# Point mutations in a minibinder against the molybdate-binding domain of ModE

The target is the DNA-binding/molybdate-binding domain of ModE from Desulfovibrionaceae.

Target sequence: MHDITPTQRLHLWLESGQDMFLGLGRVQLLERVEEYGSLNKAAQAMGMSYRAAWGRLKRSESVLGAALVEKSGPKQGFRLTELGRDLVKRFRDWHAEVEAFALDRARQTFPWPVEPFDEPCPADIPGDPDTSRRC

Starting binder sequence: GKNLTIKILIDIYFNYPDGRIPVTSNEITIDIDDDKPTITKKLIELIEISAKEIKKYEKEYLK

In silico complex, binder last:
């Protein structure tokens, strides 16, 4: 009987050239924007400054050449564009499929029960323009 | 140059009563032109490389 239960953590992100533009952390931020209708509240929920959240989203939009968020409502709220919603859904679907495949294969390969890593991607540090290429 | 790629990195941790210890970290790149069989093969290779590294670690530290 082995005393070890390995935990497998998946990191999945998209790059154009060497420019990361979508990962779990930005997807989580976009999801909070849709949930709260406010980029400021979304940034707070992610433990990051408004400026850091805005900067990350604008970098993603610059790489894509299209908006992911748009202003909405009378008090300068925010919501996702149709492209933003579509990318979040496609990323989540693909992330889940890759994670399930990798976990299933690891359980067939390793002599131990393997568990998924279910912690959220860490929030970016306020004022830091790029804390992780994997999020 | 400007090709779209998908990066997949898998970390494996061993969980001990006093903490979680990182054991392996391996990464692959999937190009936008990769077909489904190629993607599957790369994912399998990623898992198998990680398994080989874990076996070395187990021998060195656990037995």
């Amino acid at each position: 009987m082995h005393d070890i239960t390995p935990t497998q953590r998946l990191h999945l992100w998209l790059e154009s050239g060497q420019d990361m533009f979508l990962g779990l952390g930005r997807v989580q931020l976009l999801e909070r924007v849709e949930e709260y209708g406010s980029l400021n509240k979304a940034a707070q929920a992610m433990g990051m400054s408004y400026r850091a959240a805005w900067g990350r989203l604008k970098r993603s939009e610059s790489v894509l050449g299209a908006a992911l968020v748009e202003k909405s409502g009378p008090k300068q709220g925010f919501r996702l564009t149709e492209l933003g919603r579509d990318l979040v859904k496609r990323f989540r679907d693909w992330h889940a499929e890759v994670e399930a495949f990798a976990l299933d294969r690891a359980r067939q390969t390793f002599p131990w029960p393997v568990e998924p890593f279910d912690e959220p991607c860490p929030a970016d540090i306020p004022g830091d323009p790029d804390t992780s290429r994997r999020c | 140059g400007k090709n779209l790629t998908i990066k997949i990195l898998i970390d494996i941790y061993f969980n001990y009563p006093d903490g979680r210890i990182p054991v392996t970290s391996n990464e692959i790149t999937i190009d936008i032109d990769d077909d489904k069989p190629t993607i599957t093969k790369k994912l399998i290779e990623l898992i198998e490389i990680s398994a080989k590294e874990i076996k070395k670690y187990e021998k060195e530290y656990l037995k």

All structures and binding outcomes described here come from computation, not from experimental measurement.

## Asparagine 3 to tyrosine, lysine 7 to arginine, asparagine 15 to serine and isoleucine 30 to methionine

If these four mutations were made, binding would probably be severely compromised relative to the template (the best design so far, here the starting binder). Originally, binder Asn3 and Lys7 make backbone hydrogen bonds to target Gly17 and Trp13, Asn15 bonds to target Thr5 and Thr7, and Ile30 grazes target Trp94. The variant cannot be placed reliably on the target, so the cause is unresolved.

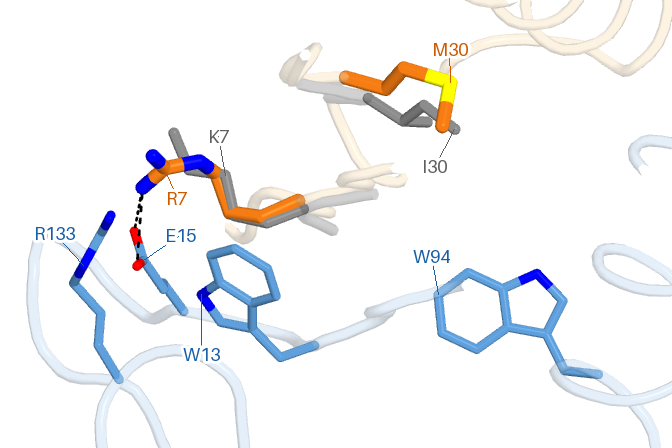
Lysine 7 to arginine and isoleucine 30 to methionine near target Trp13, Glu15, Trp94 and Arg133, with old side chains gray, new ones orange and target residues blue. Only one of the repeated predictions is pictured each time, with dashes for its possible hydrogen bonds; the discussion ignores those that don't recur across predictions.

## Asparagine 15 to serine and threonine 40 to methionine

Introduced into the binder, this pair gives a much weaker predicted affinity. In the binder loop, Ser15 still bonds to the backbone of target Thr5 but loses the hydrogen bond to Thr7, perhaps because serine is shorter. Helix residue Met40 rests against target Phe101, as threonine does. Neither mutation is isolated, and the template is unchanged.

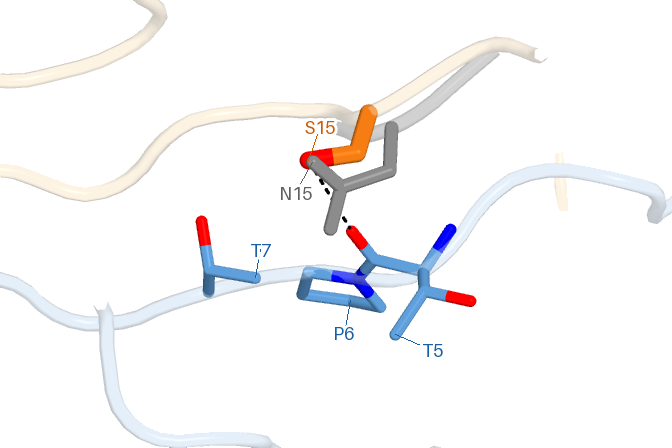
Asparagine 15 to serine beside target Thr5, Pro6 and Thr7.

## Threonine 40 to glutamate and serine 50 to asparagine

Computationally, the binder carrying these two helix mutations binds more favorably than the template and replaces it. Glu40 keeps the contact with target Phe101, and Asn50, like serine, only brushes target Phe110. A few contacts disappear elsewhere, including the salt bridge from binder Glu48 to target Arg105, so the contacts do not explain the gain.

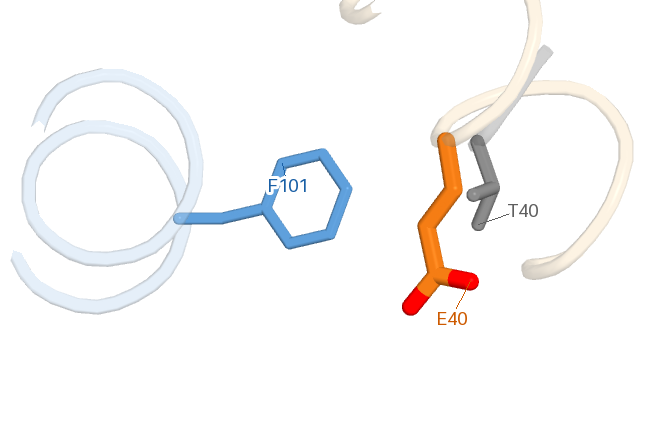
Threonine 40 to glutamate beside target Phe101.

## Leucine 9 to threonine and isoleucine 10 to histidine

Incorporating these mutations into the binder's first strand is expected to reduce affinity, and they are not kept. Thr9 retains the backbone bond to target His11 and gains a hydrogen bond to Arg134, but no longer packs against His11. His10 adds a hydrogen bond to target Gln8, while binder Asp11 loses its bond to His11. The new polar contacts may not compensate for removing two hydrophobic side chains.

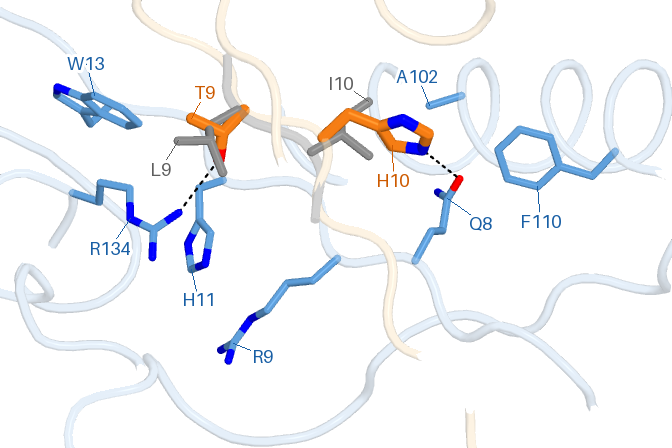
Leucine 9 to threonine and isoleucine 10 to histidine near target Gln8, His11, Trp13 and Arg134.

## Threonine 5 to proline, isoleucine 10 to valine, alanine 51 to aspartate and tyrosine 61 to histidine

With these four mutations, binding would probably be far poorer, and no dependable complex emerges. In the template, Thr5 pairs with the backbone of target Glu15, while Ile10, Ala51 and Tyr61 contact target Gln8, Phe110 and Ile4, respectively. Proline lacks the amide hydrogen used in strand pairing, and aspartate would put a charge against an aromatic ring, but both explanations are untested.

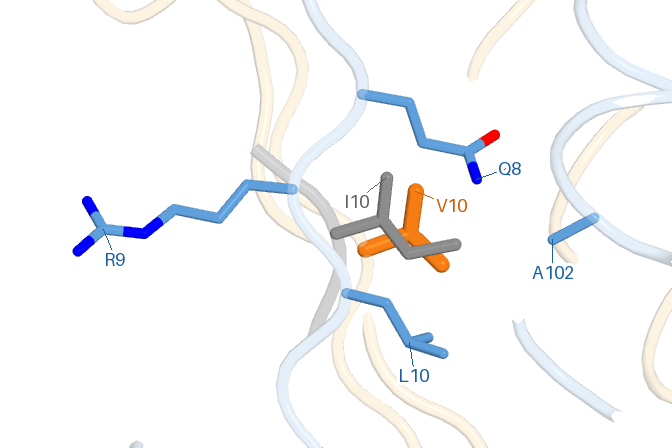
Isoleucine 10 to valine near target Gln8, Arg9, Leu10 and Ala102.

## Leucine 9 to alanine and arginine 20 to asparagine

Introduced together, these mutations leave predicted affinity about the same, and the template stands. Ala9 keeps the backbone bond and still touches target His11 and Trp13. Loop residue Asn20 gives up arginine's packing on target Phe117 and its salt bridges to Asp118 and Glu119. These may be dispensable, or offset by new contacts such as binder Asp11 with target Arg134.

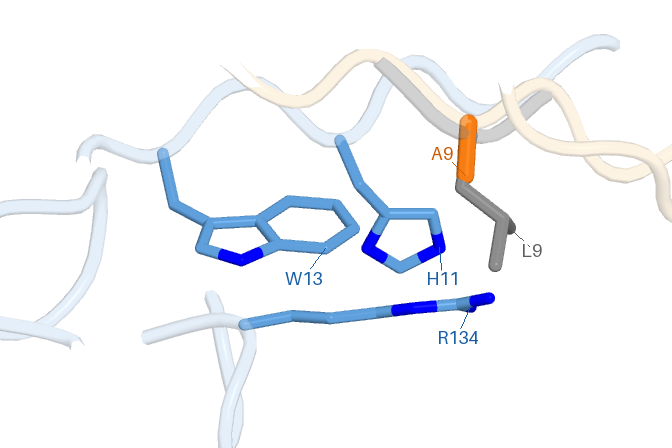
Leucine 9 to alanine near target His11, Trp13 and Arg134.

## Lysine 55 to isoleucine

Computationally, the binder carrying lysine 55 to isoleucine binds better than the template, and the mutation is carried forward. Lysine at this helix position makes no stable target contact, whereas isoleucine packs against target Pro111 and Trp112. Binder Glu58 also gains contact with target Ile4. The benefit probably comes from covering two nonpolar rings with a compact hydrophobic side chain.

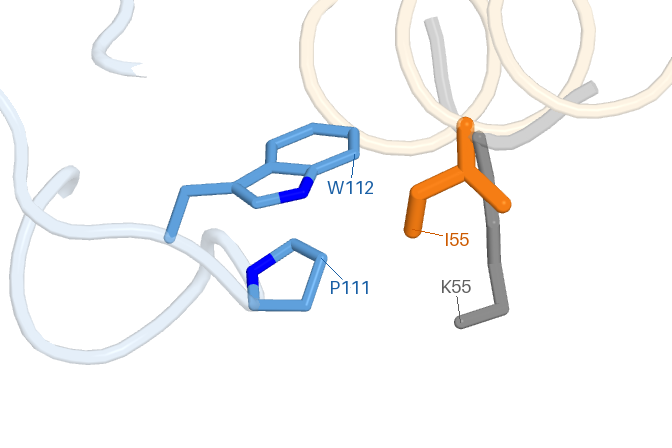
Lysine 55 to isoleucine beside target Pro111 and Trp112.

## Leucine 4 to isoleucine and leucine 9 to glutamate

Incorporating these strand mutations is not expected to alter affinity, so the template is retained. Binder Ile4 keeps target Phe21 but loses Ser16. Glu9 preserves leucine's contacts and adds salt bridges to target Arg133 and Arg134. Such bridges may yield little because charged groups must shed water to form them.

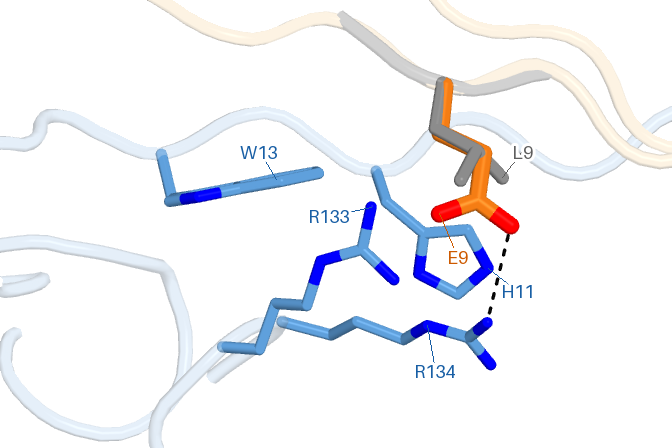
Leucine 9 to glutamate near target His11, Trp13, Arg133 and Arg134.

## Glutamate 27 to tyrosine and leucine 43 to lysine

If both mutations were made, binding would probably be greatly weakened. On the binder's second strand, Tyr27 loses glutamate's packing on target Trp13 and its salt bridge to Arg133. In the helix, Lys43 keeps target Phe101 but loses Val98. A charge on this hydrophobic face is a plausible cause, though it is not tested alone. Neither mutation is kept.

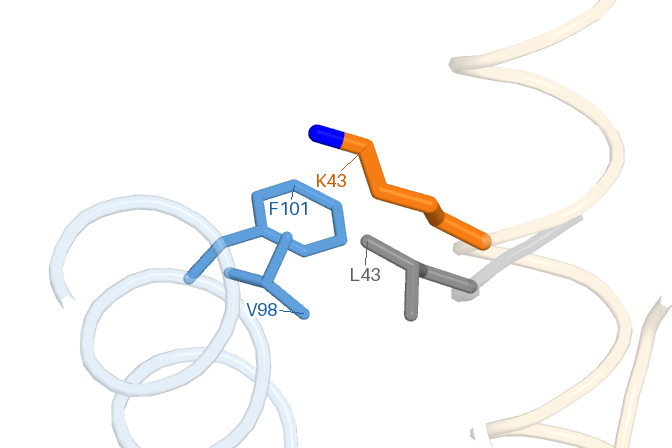
Leucine 43 to lysine beside target Val98 and Phe101.

## Glutamate 48 to aspartate

Introduced into the binder helix, glutamate 48 to aspartate conserves predicted affinity and is not adopted. Glutamate only skims target Thr109, whereas aspartate forms a salt bridge with Arg105. Contact with Thr109 also passes from binder Ile47 to Ala51. Again, an added ion pair brings no evident advantage.

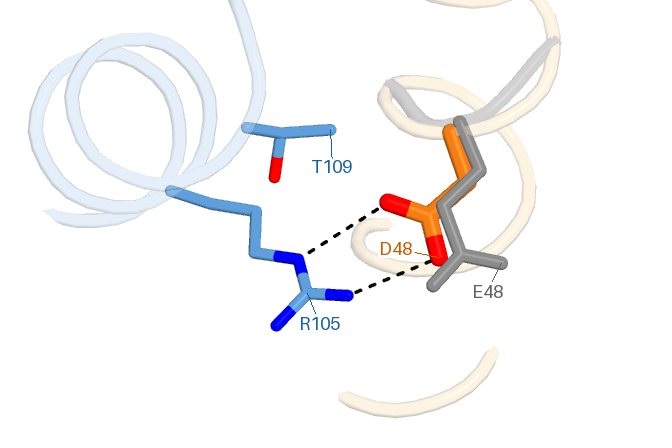
Glutamate 48 to aspartate near target Arg105 and Thr109.

## Leucine 9 to glutamate and glutamate 58 to aspartate

Computationally, this variant binds comparably to the template, which stays in place. Binder Glu9 adds a salt bridge to target Arg134. Helix residue Asp58 keeps target Trp112 and trades packing on Ile4 for packing and hydrogen bonds with His2. Salt bridges from binder Lys2 and Glu27 are lost, so gains and losses may balance.

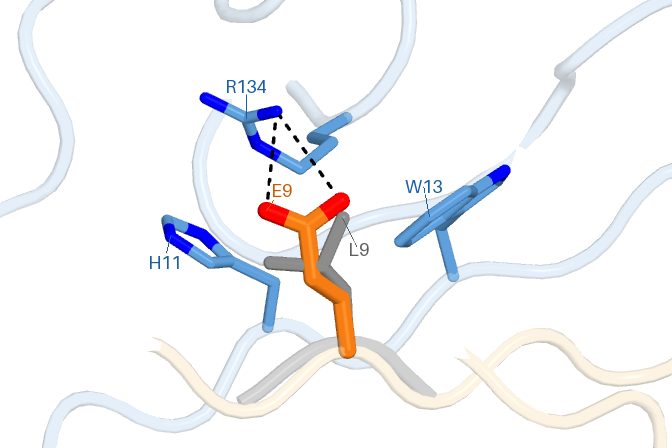
Leucine 9 to glutamate near target His11, Trp13 and Arg134.

## Threonine 5 to tryptophan, isoleucine 10 to glutamine, aspartate 11 to glutamine and glutamate 27 to leucine

Incorporating these four mutations is predicted to reduce affinity sharply, and none is kept. Binder Trp5 and Gln11 preserve the backbone pairing, and Gln10 adds a hydrogen bond to target Gln8. However, removing the acids at binder positions 11 and 27 eliminates salt bridges to target Arg134 and Arg133. Those losses could contribute, as could the polar replacement of Ile10.

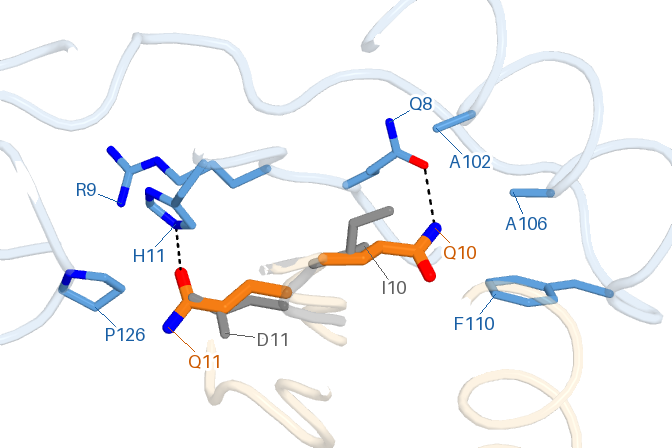
Aspartate 11 to glutamine and isoleucine 10 to glutamine near target Gln8, Arg9, His11 and Phe110.

## Leucine 9 to glutamate

If leucine 9 to glutamate were made alone, binding would probably be unaffected. Glutamate keeps the contacts with target His11 and Trp13 and bridges to Arg134, while binder Lys2 loses its bridge to target Asp19. This position appears to tolerate a charge without profiting from it, and the template retains leucine.

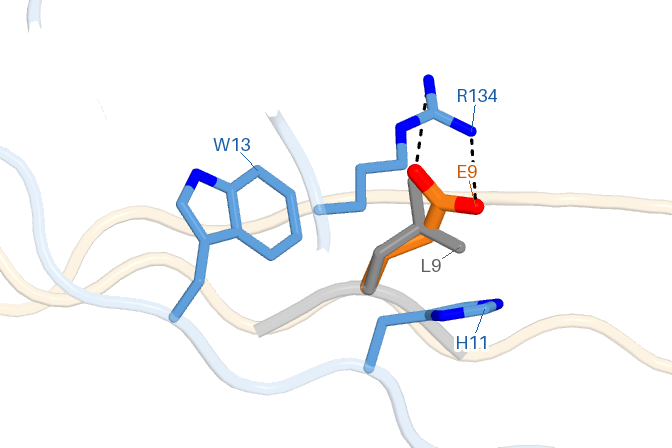
Leucine 9 to glutamate alone, with target His11, Trp13 and Arg134.

## Leucine 9 to methionine, isoleucine 10 to aspartate, phenylalanine 14 to serine and isoleucine 55 to valine

Introduced into the binder, these mutations give a far lower predicted affinity and no credible binding arrangement. In the template, all four positions pack against the target, with loop residue Phe14 covering target Ile4, Pro6 and Trp112. Making binder positions 10 and 14 polar is a likely liability, although the individual effects cannot be separated.

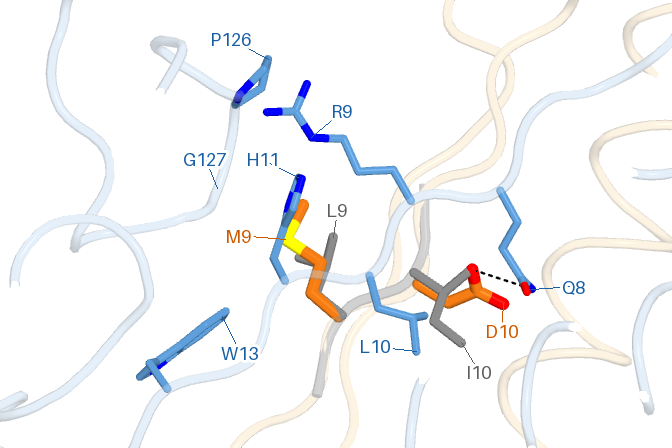
Leucine 9 to methionine and isoleucine 10 to aspartate near target Gln8, Leu10, His11 and Trp13.

## Leucine 4 to isoleucine

Computationally, the binder carrying only leucine 4 to isoleucine binds much like the template, which is retained. The strand residue loses contact with target Ser16 but still packs against Phe21, suggesting that either aliphatic shape suits this ring.

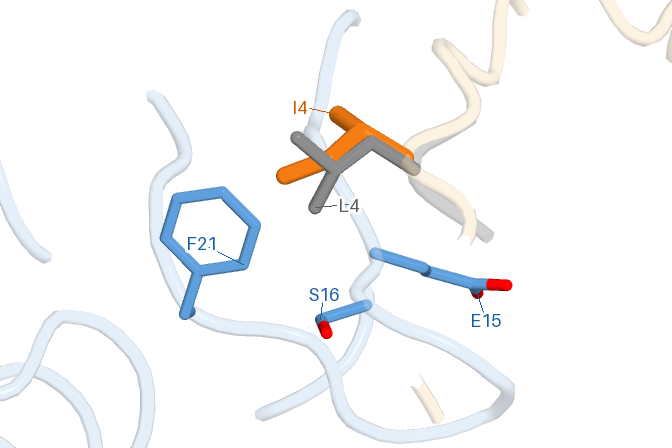
Leucine 4 to isoleucine near target Glu15, Ser16 and Phe21.

## Asparagine 3 to lysine, phenylalanine 14 to leucine, alanine 51 to leucine and isoleucine 54 to valine

Incorporating this set should leave modelled affinity essentially unchanged, and it is not adopted. Binder Lys3 keeps the backbone bond to target Gly17, and Leu14 holds target Ile4 and Pro6 but loses Trp112. In the helix, Leu51 adds target Thr109 and Val54 still packs on Phe110 and Trp112, while Ile55 loses Pro111. These patches seem to accept some resizing of hydrophobic side chains.

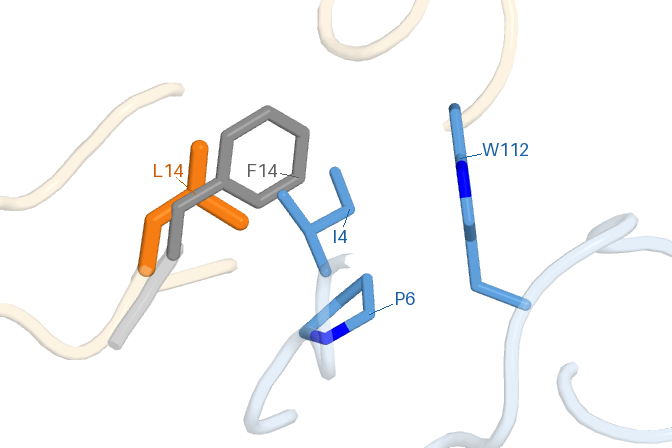
Phenylalanine 14 to leucine near target Ile4, Pro6 and Trp112.

## Aspartate 18 to glutamine

If aspartate 18 to glutamine were made, binding would probably stay as it is. Neither side chain makes lasting target contact from this binder loop, consistent with the neutral result. The template keeps aspartate.

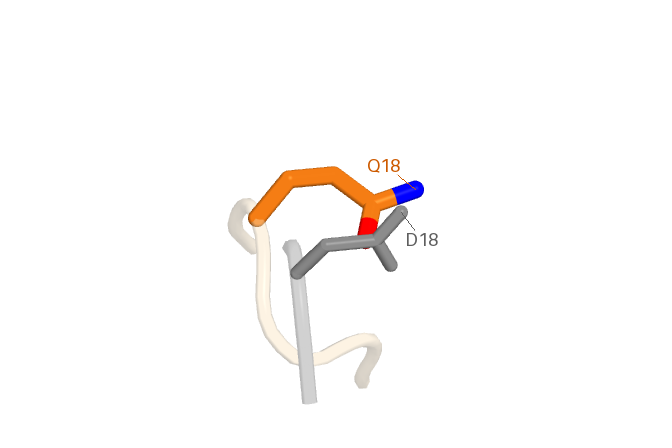
Aspartate 18 to glutamine, with no target residue close enough to draw.

## Asparagine 3 to proline, phenylalanine 14 to leucine, aspartate 34 to alanine and isoleucine 54 to valine

Introduced together, these mutations improve predicted affinity, and the variant becomes the template. Binder Pro3 keeps the backbone bond to target Gly17 and now packs against it. Leu14 and Val54 behave as before, and loop position 34 remains out of contact. Along the strand, binder Ile6 gains target Leu14, and Ile8 and Ile10 gain target Leu10. Because the mutations at 14 and 54 also occur in a neutral variant, Pro3 or Ala34 may matter, but neither is isolated.

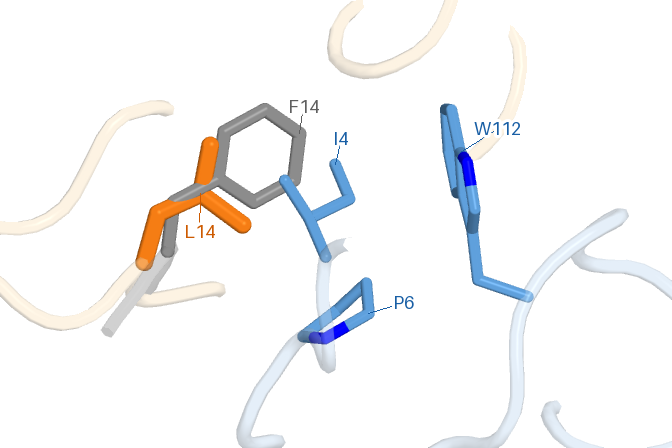
Phenylalanine 14 to leucine beside target Ile4, Pro6 and Trp112.

## Glutamate 27 to tryptophan

Computationally, the binder carrying glutamate 27 to tryptophan binds on a par with the template, which is retained. Tryptophan loses glutamate's contact with target Trp13, while binder Lys7 gains a salt bridge to target Glu15 and Tyr16 reaches target Thr7 and Phe117. This tolerance of an aromatic residue adds indirect support to Lys43 as the earlier liability.

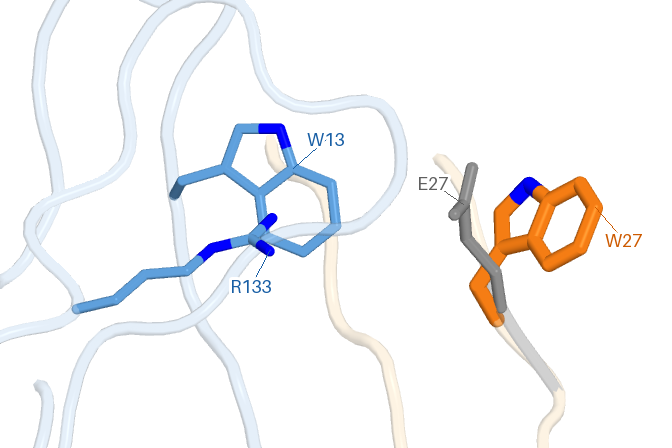
Glutamate 27 to tryptophan near target Trp13 and Arg133.

## Final design and requirements of the target

The best design carries Pro3, Leu14, Ala34, Glu40, Asn50, Val54 and Ile55. It is predicted to bind far better than the starting binder, with a confidently modelled interface.

Final binder sequence: GKPLTIKILIDIYLNYPDGRIPVTSNEITIDIDADKPTIEKKLIELIEINAKEVIKYEKEYLK

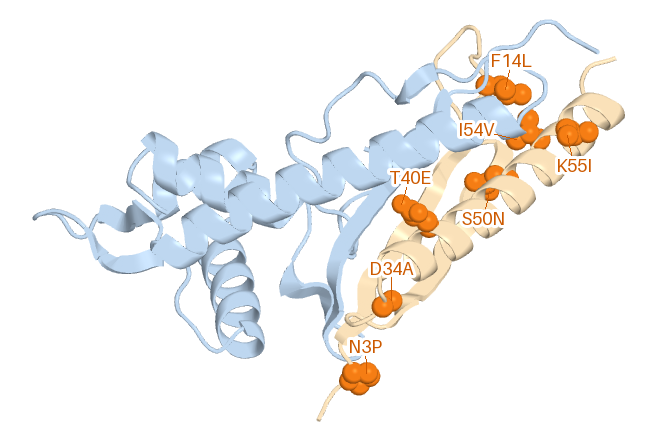
The final complex, with the target pale blue, the binder pale orange and side chains that differ from the start as orange spheres.

The predictions favor a binder whose odd-numbered residues from 3 to 13 pair through the backbone with the target from Gly17 to Thr7. Between them, hydrophobic residues at binder positions 4, 6, 8, 10 and 12 meet target Phe21, Trp94, Leu14, Leu12, Leu10 and Phe110. Leucine or phenylalanine at 14 covers target Ile4 and Pro6. On the binder helix, aliphatic residues at 43, 44 and 47 cover the surface from target Phe101 to Thr109, and those at 51, 54 and 55 cover Phe110, Pro111 and Trp112. Isoleucine at 55 is the only gain traced to a single mutation.

Binder positions 9, 18, 27 and 48 tolerate the single mutations tested, and added salt bridges bring no predicted benefit. Changes best avoided, although seen only in combinations, are replacing Ile10, serine at 14 or 15, proline within the paired strand at 5, and charges at 43 or 51 on the hydrophobic face of the helix.